# Fitting an antibody to an ACT domain

The target, an ACT domain-containing protein from Alphaproteobacteria, offers a site where charged side chains sit among alanines and bulkier hydrophobic residues, across a helix and several strands. A binder must cover the nonpolar surface while giving partners to the polar groups it cuts off from water.

Target sequence: MTWPANDSGATRNWLFLVEMEDGADALLRALGPFPAQGARVARMAMEVSGDIARLEVEANGLDEERAAYLRTRLQQLASVRSVAAGWR

Starting antibody Fv: VH: QVQLVQSGAEVKKPGASVKVSCKASGYTFTDHDLNWMRQAPGQGLEWMGWIKPISGVKTYADKFQGRVTFTLDTSISTAYMELSRLRSDDTAVYYCAREGGEPLLDLLAFDIWGQGTLVTVSS VL: DVVMTQSPLSLPVTLGQPASISCRSSQSVLEFSGNSFLHWYLQKPGQSPQLLIYLASNRASGVPDRFSGSGSGTDFTLKISRVEAEDVGVYYCMQYDSGRSTFGQGTKLEIK

This is the structural model for those sequences.
């Protein structure tokens, strides 16, 4: 018996790595999609090196399907260069 | 099937420009970033930069800054790399490659490569 | 700037024997969620490169299980448990950090 991946209902502790333009506007735009997808942010950290900001977000309340969609929404932002997602 | 098909070989004189095309098929063009590489005869791979089709954001390797331009035509799922002021040491095979993998793991590895475009620069 | 150094640059191997290729980074490779942004490619003679291993240790689709990758920080290794004739080619490691990718010089594997 096989269930679809999105049928699990299981949520996980997710870690997102978002690389983007350095700037307050870029940061604010990158944060918006998290609550829109029901993510509960547990921790975030940002480091800036040259022109690049690297934002790390730990979030829970997401299953794999919603985490993948959230990554896609982040990738669509003009200020975002790359997004990785994984769970712990 | 997922593939990247590049334009044909080119022969150019020093000082000219070349524009290589890379047409994507079998996937949604704006879902994956593209990278450009080159490989001179008998040499290793050299990264030239990348472009994000969804936004047009791009980065050029320092060595090529000021000589290379990446552009897109999303209506035909095609990326372009233009290199200007060609020199004989620009003779190489030029590749486009897609960043790919699983939806959550497609960061930064190049899972699909074009067939390569030989650009020969000679007087 | 990150420099990726492969060793050896030329690797003659007897058919059926193991092979090991080293990739060393001049600075710690970016890590996320336990995964290093370090990848391996194989370029067979006359072909485009193909992805072999991604995120240090994951085999790409269709890659035989005789290939394995390992490592963290600055030191990474690609192993072939039993070299076959079709494994001939040039192996490249590549790292990503902060919008830039860097290849190693390549390791040419040959059957002796």
């Amino acid at each position: 018996m096989t269930w679809p991946a999105n049928d699990s209902g299981a949520t996980r502790n997710w870690l997102f790595l978002v690389e983007m333009e350095d700037g307050a506007d870029a940061l604010l735009r990158a944060l918006g999609p998290f609550p829109a997808q029901g993510a509960r942010v547990a921790r975030m950290a940002m480091e800036v090196s040259g022109d690049i900001a690297r934002l790390e977000v730990e979030a829970n309340g997401l299953d794999e399907e919603r985490a993948a969609y959230l990554r896609t929404r982040l990738q669509q932002l003009a200020s975002v260069r790359s997004v990785a997602a994984g769970w712990r | 099937q997922v593939q990247l098909v590049q334009s044909g070989a080119e022969v150019k004189k020093p000082g000219a420009s070349v524009k290589v095309s890379c047409k994507a098929s079998g996937y949604t063009f704006t879902d994956h970033d593209l990278n450009w590489m080159r490989q001179a005869p008998g040499q290793g791979l050299e990264w030239m930069g990348w472009i994000k089709p969804i936004s047009g954001v791009k980065t050029y390797a320092d060595k090529f800054q000021g000589r290379v331009t990446f552009t897109l035509d999303t209506s035909i799922s095609t990326a372009y790399m233009e290199l200007s002021r060609l020199r004989s040491d620009d003779t190489a095979v030029y590749y486009c490659a897609r960043e790919g993998g699983e939806p959550l793991l497609d960061l930064l590895a190049f899972d699909i490569w074009g067939q390569g475009t030989l650009v020969t620069v000679s007087s | 700037d990150v420099v990726m150094t492969q060793s050896p640059l030329s690797l003659p191997v007897t058919l059926g024997q193991p092979a090991s290729i080293s990739c060393r980074s001049s600075q710690s490779v970016l890590e996320f969620s336990g995964n290093s942004f370090l990848h391996w490619y194989l370029q067979k003679p006359g072909q485009s490169p193909q992805l072999l291993i991604y995120l240090a240790s994951n085999r790409a689709s269709g890659v035989p299980d005789r290939f394995s990758g390992s490592g963290s920080g600055t030191d990474f290794t690609l192993k072939i448990s039993r070299v076959e004739a079709e494994d001939v080619g040039v192996y490249y490691c590549m790292q990503y950090d902060s919008g830039r990718s860097t290849f190693g010089q390549g390791t040419k594997l040959e059957i002796k």

Every structure and binding effect here comes from computation rather than measurement. Binder residues carry H: for the heavy chain or L: for the light chain, target residues have no prefix, and numbering is sequential along each chain. Each trial is compared with the parent, the best design so far, and its swaps are kept only if it outranks that parent.

## Trial 1

Problem: H:Leu105 in CDR-H3 only grazes Ala85. What does H:Leu105Ile do?

Solution: The variant ranks higher and becomes the parent. Isoleucine rests against Trp3 and Ala84, H:Asp106 gains hydrogen bonds to the Val83 backbone, and H:Leu108 meets Ser82, though L:Tyr96 loses its bond to Ser82. Beta branching may favor an extended backbone that pairs with the target's strand.

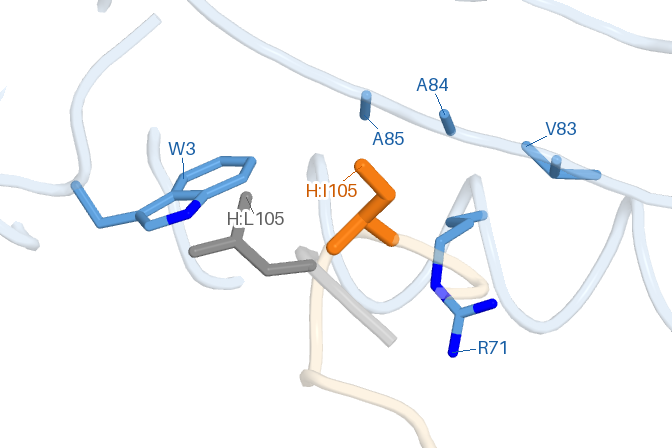
H:Leu105Ile, with the old side chain gray, the new one orange, and target residues including Trp3, Val83 and Ala84 blue. Only one of the repeated predictions is pictured each time, with dashes for its possible hydrogen bonds; the discussion ignores those that don't recur across predictions.

## Trial 2

Problem: H:Asp106 forms a salt bridge with Arg71 and hydrogen-bonds to Gln75 and the Val83 backbone. How does H:Asp106Gln fare?

Solution: Predicted affinity falls. Glutamine hydrogen-bonds to Arg71 and Gln75, but the salt bridge and the Val83 bonds disappear. A short, charged side chain probably links helix and strand better.

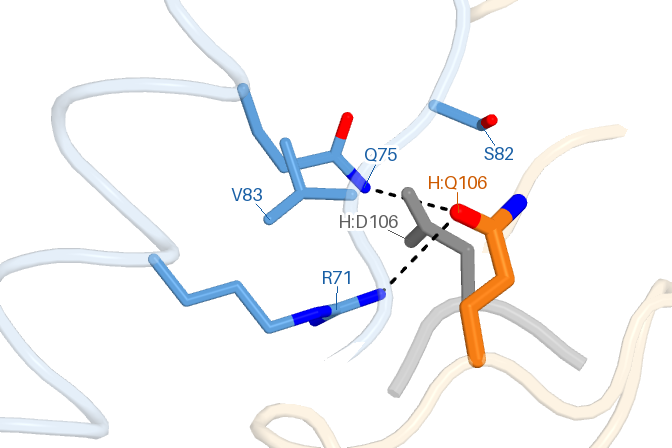
H:Asp106Gln beside Arg71, Gln75 and Val83.

## Trial 3

Problem: H:Ile54 in CDR-H2 leans on Gln76. What follows from H:Ile54Asn?

Solution: Predicted affinity rises, and the swap is kept. Asparagine hydrogen-bonds to the Gln76 backbone, suggesting that a small amide suits this helix end. Arg81 also trades a hydrogen bond with H:Thr59 for salt bridges with H:Asp33 and H:Glu99.

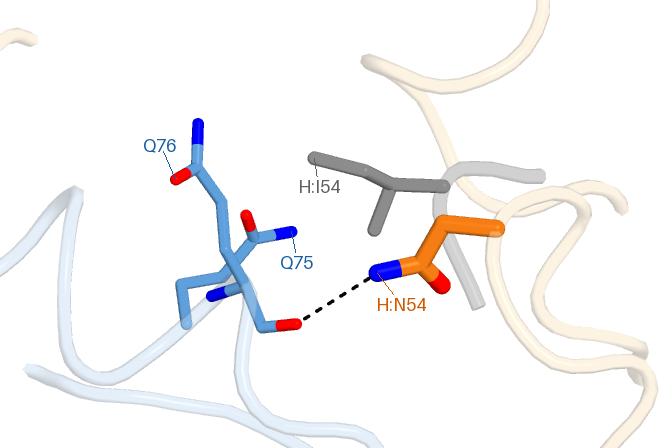
H:Ile54Asn beside Gln75 and Gln76.

## Trial 4

Problem: H:Asn54 now bonds to the Gln76 backbone. Where does H:Asn54Glu rank?

Solution: It ranks far lower. Glutamate touches Gln76 without that hydrogen bond, plausibly because a carboxylate, like the earlier isoleucine side chain, cannot donate one. Placing a charge here may add a further cost.

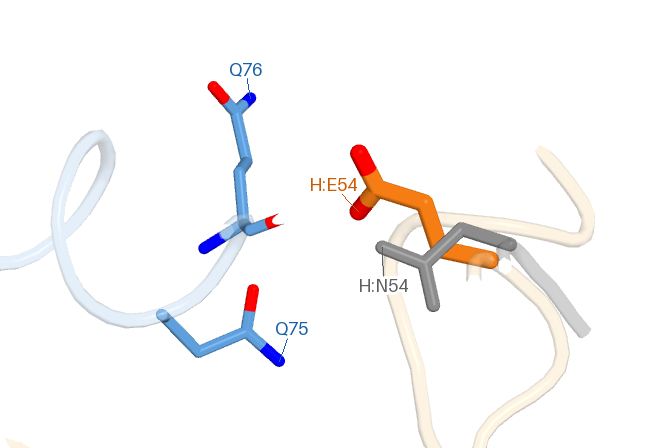
H:Asn54Glu beside Gln75 and Gln76.

## Trial 5

Problem: The backbone of H:Pro103 in CDR-H3 hydrogen-bonds to Arg71. What happens with H:Pro103Gly?

Solution: Predicted affinity falls sharply. Glycine keeps that bond, but neighboring H:Glu102 loses its own backbone bond to Arg71. The proline ring likely holds the loop in a shape that flexible glycine cannot maintain.

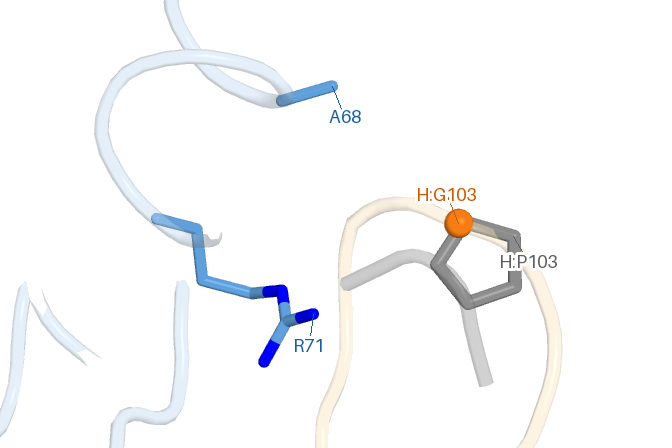
H:Pro103Gly near Ala68 and Arg71.

## Trial 6

Problem: H:Lys52 in CDR-H2 hydrogen-bonds to the Val80 backbone, and L:Ser98 in CDR-L3 to Arg54. How does H:Lys52Gly/L:Ser98Gly compare?

Solution: The pair ranks far worse, and the complex cannot be modelled reliably. Removing hydrogen-bonding side chains and loosening the loops could both matter, but neither swap is tested alone.

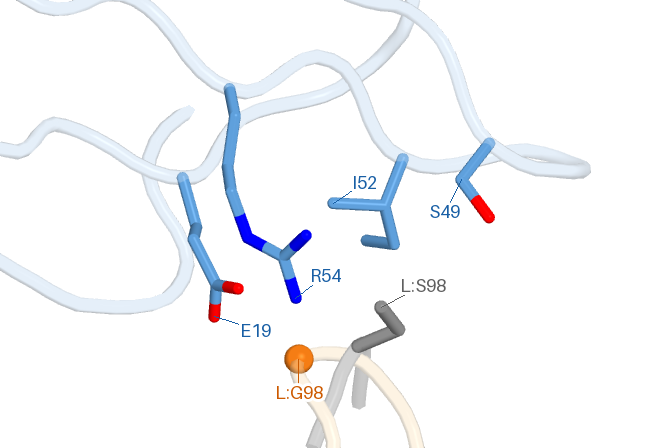
L:Ser98Gly, overlaid on the parent's pose, near Glu19, Ser49 and Arg54.

## Trial 7

Problem: H:Val57 in CDR-H2 brushes Glu21 and Ala78. What is the effect of H:Val57Tyr?

Solution: The design ranks lower. The larger tyrosine settles against Glu21, and the contacts do not explain the drop.

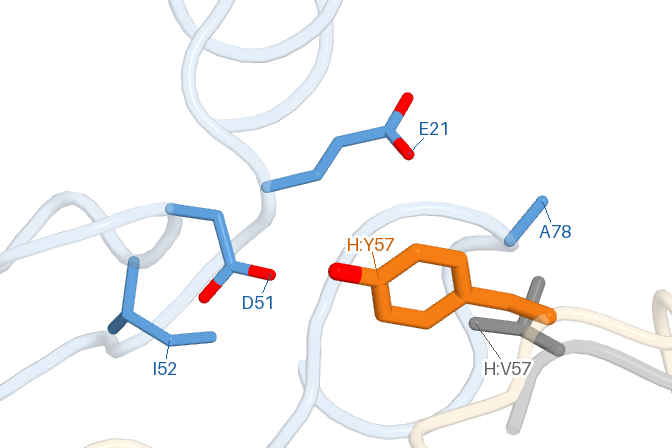
H:Val57Tyr near Glu21, Asp51, Ile52 and Ala78.

## Trial 8

Problem: H:Leu104 in CDR-H3 nestles among Trp14, Glu64, Ala67 and Ala68, its backbone bonded to that of Ala85. What does H:Leu104Phe do?

Solution: Predicted affinity falls. Phenylalanine keeps the backbone bond and touches Trp3, Pro4, Trp14, Ala68 and Ala85, but leaves Glu64 and Ala67. The flat ring may fit between helix and strand less well than leucine.

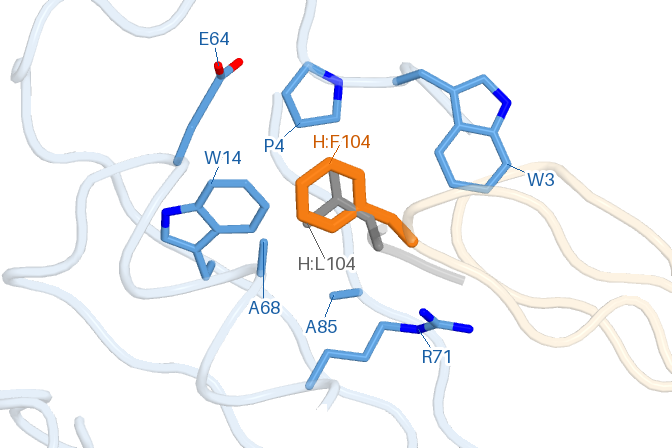
H:Leu104Phe among Trp3, Pro4, Trp14, Ala68 and Ala85.

## Trial 9

Problem: H:Gly101 in CDR-H3 has no lasting target contact, while L:Asp97 in CDR-L3 forms a salt bridge with Arg54 close to the similarly charged Glu19. Where does H:Gly101Phe/L:Asp97Asn rank?

Solution: It ranks far higher, and both swaps pass into the parent. Phenylalanine lies against Arg71, and asparagine hydrogen-bonds to Arg54 without bringing a negative charge near Glu19. Aromatic packing on arginine, relief of repulsion, or both could be responsible.

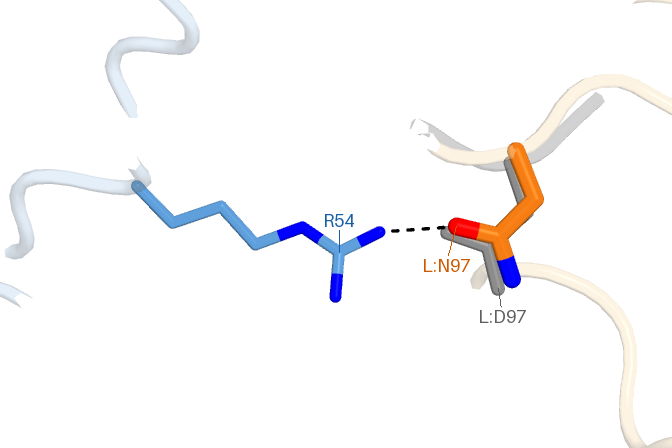
L:Asp97Asn beside Arg54.

## Trial 10

Problem: H:Pro103 bonds to Arg71 through its backbone, and L:Arg100 in CDR-L3 skims Asp51. What comes of H:Pro103Met/L:Arg100Leu?

Solution: Predicted affinity falls steeply. Methionine reaches Glu64 and Ala68, but H:Glu102 lets go of Arg71 and H:Leu104 of Glu64. L:Leu100 makes no persistent contact. Losing proline may again unsettle the loop, though the light-chain swap could contribute.

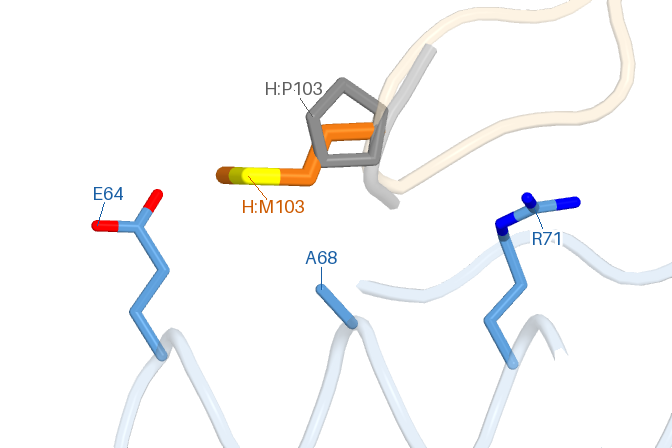
H:Pro103Met near Glu64, Ala68 and Arg71.

## Trial 11

Problem: H:Phe101 lies against Arg71, while H:Asp106 pairs with that arginine, touches Gln75 and Ser82, and bonds to Val83. How does H:Phe101His/H:Asp106Gly fare?

Solution: This variant ranks much worse. Histidine scarcely reaches Arg71, glycine retains only the backbone pairing with Val83, and the salt bridges to Arg81 vanish. A looser hold on both arginines is a likely cause, with each swap's share unknown.

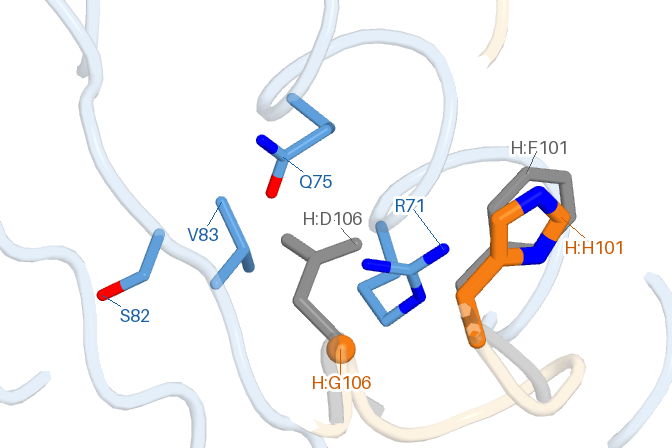
H:Phe101His/H:Asp106Gly with Arg71, Gln75, Ser82 and Val83.

## Trial 12

Problem: H:Asp106 links Arg71 to Val83, and L:Tyr96 in CDR-L3 rests on Glu19 and hydrogen-bonds to it. What happens with H:Asp106Phe/L:Tyr96Trp?

Solution: The design ranks far lower, with no dependable binding geometry. Phenylalanine cannot form a salt bridge and tryptophan lacks tyrosine's hydroxyl, so either swap might disrupt polar pairing.

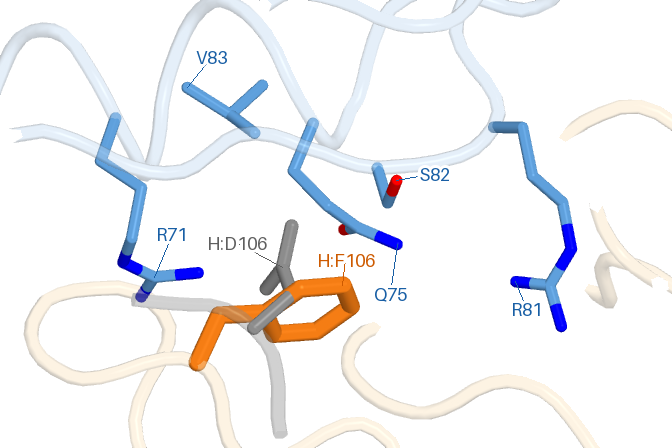
H:Asp106Phe, overlaid on the parent's pose, near Arg71, Gln75 and Val83.

## Trial 13

Problem: H:Trp50 in CDR-H2 lies against Arg81, and the H:Pro103 backbone bonds to Arg71. How does H:Trp50Asp/H:Pro103Gln compare?

Solution: Predicted affinity falls a long way, and the antibody's placement becomes uncertain. Aspartate removes an aromatic face and adds acid where H:Asp33 and H:Glu99 already serve Arg81, though losing proline might suffice to explain the result.

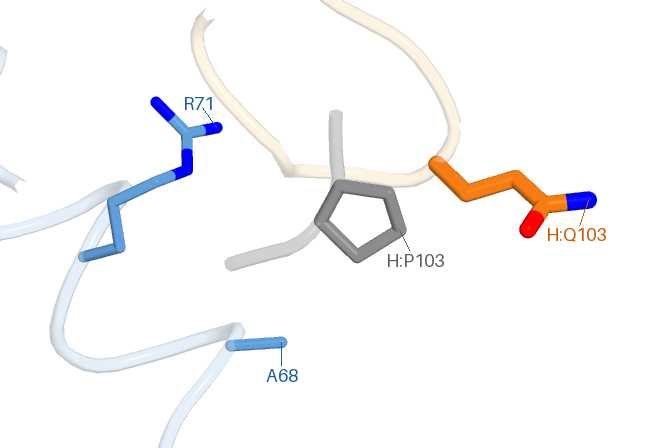
H:Pro103Gln, overlaid on the parent's pose, near Ala68 and Arg71.

## Trial 14

Problem: H:Leu104 sits among Trp14, Glu64, Ala67, Ala68 and Ala85, and L:Tyr96 bonds to Glu19. Where does H:Leu104Ala/L:Tyr96Asp rank?

Solution: It ranks far worse and yields no trustworthy model of the complex. Alanine probably underfills the hydrophobic patch, while aspartate could repel Glu19. The two effects cannot be separated here.

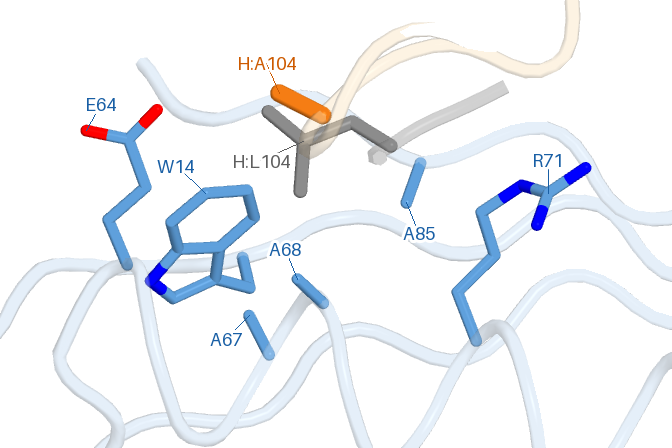
H:Leu104Ala among Trp14, Glu64, Ala67, Ala68 and Ala85.

## Trial 15

Problem: H:Pro103 bonds to Arg71, and adjacent H:Leu104 covers the patch around Trp14. What does H:Pro103Leu/H:Leu104Phe do?

Solution: The pair ranks lower. Both backbone bonds survive, the new leucine touches Ala68, and phenylalanine adds Trp87 to the existing contacts. The extra packing may fail to repay a less rigid loop or a poorer fit.

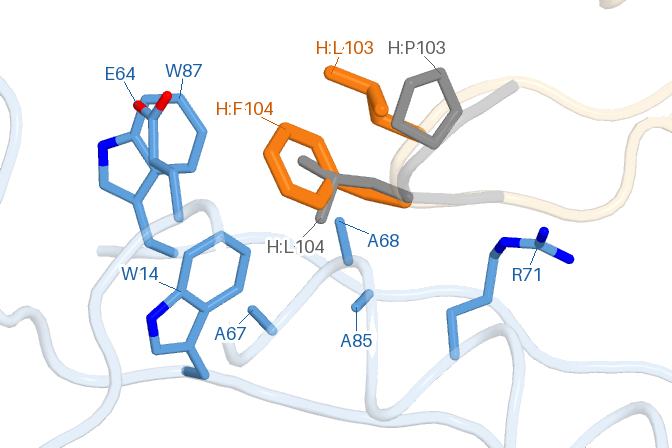
H:Pro103Leu/H:Leu104Phe with Trp14, Ala68, Arg71 and Trp87.

## Trial 16

Problem: H:Asp33 in CDR-H1 hydrogen-bonds to Gln75 and forms a salt bridge with Arg81. What follows from H:Asp33Trp?

Solution: Predicted affinity falls markedly. Tryptophan presses against Val80 and Arg81 but makes neither polar link. Bulk seems a poor substitute for charge pairing here.

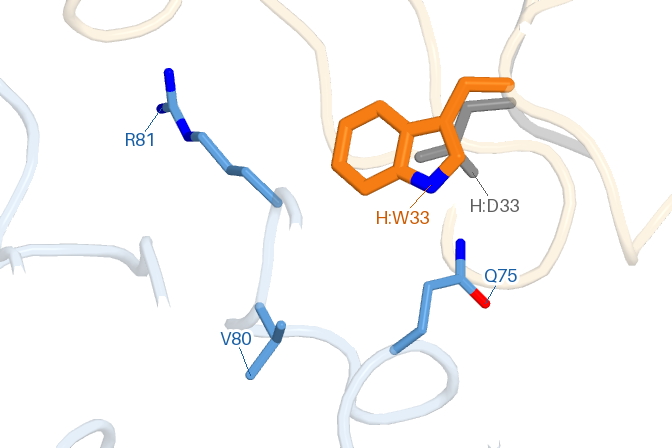
H:Asp33Trp beside Gln75, Val80 and Arg81.

## Trial 17

Problem: H:Ser55 in CDR-H2 touches Ala78, and H:Leu104 spans the gap between Trp14 and the helix. How does H:Ser55Met/H:Leu104Asn fare?

Solution: The variant ranks much lower. Methionine finds no stable contact, and asparagine holds on only to Ala85. A polar amide likely suits this largely nonpolar patch poorly, though losing the serine contact may also count.

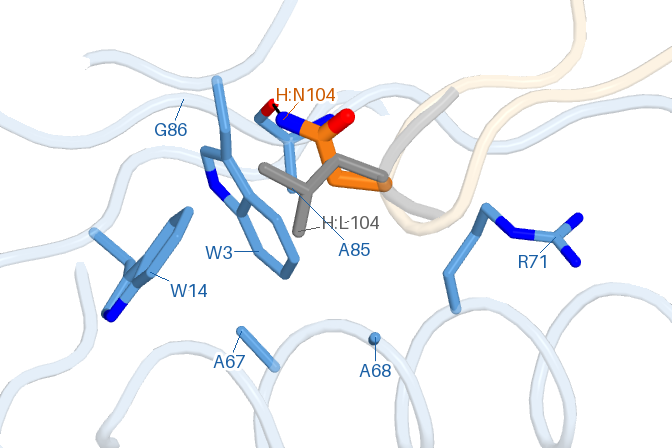
H:Leu104Asn near Trp14, Ala67, Ala68 and Ala85.

## What this target wants

The best design comes from trial 9. It carries H:Ile54Asn/H:Gly101Phe/H:Leu105Ile/L:Asp97Asn, ranks far higher than the start, and has a confidently predicted interface.

Final sequence: VH: QVQLVQSGAEVKKPGASVKVSCKASGYTFTDHDLNWMRQAPGQGLEWMGWIKPNSGVKTYADKFQGRVTFTLDTSISTAYMELSRLRSDDTAVYYCAREGFEPLIDLLAFDIWGQGTLVTVSS VL: DVVMTQSPLSLPVTLGQPASISCRSSQSVLEFSGNSFLHWYLQKPGQSPQLLIYLASNRASGVPDRFSGSGSGTDFTLKISRVEAEDVGVYYCMQYNSGRSTFGQGTKLEIK

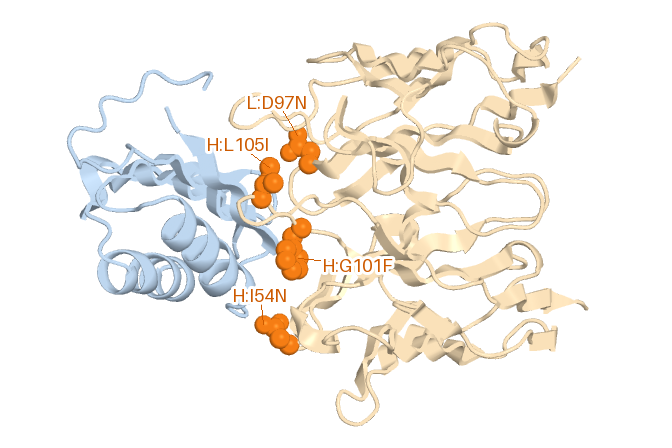
The whole final complex, with the target pale blue, the binder pale orange, and side chains that differ from the start as orange spheres.

The predictions favor a CDR-H3 that joins the target's helix to its strand: rigid H:Pro103, medium-sized aliphatic H:Leu104 by Trp14, beta-branched H:Ile105 on Ala84, and short, acidic H:Asp106 between Arg71 and Val83. Nearby, they favor acidic H:Asp33 at Arg81 and the neutral amide of H:Asn54 at Gln76.

Aromatic H:Phe101 on Arg71 and neutral L:Asn97 at Arg54 are favored as a pair. Support for aromatic H:Trp50 and for the hydrogen-bonding side chains of H:Lys52, L:Tyr96 and L:Ser98 likewise rests on combined swaps. L:Phe32 covers the nonpolar strand surface around Leu15, Leu17 and Ala84 in the model, but is never varied.

The predictions argue against replacing H:Pro103, removing the acids that face Arg71 and Arg81, putting glutamate in place of H:Asn54, or enlarging H:Val57 or H:Leu104 to an aromatic ring. Matching shape and charge appears to matter more here than simply touching more of the target.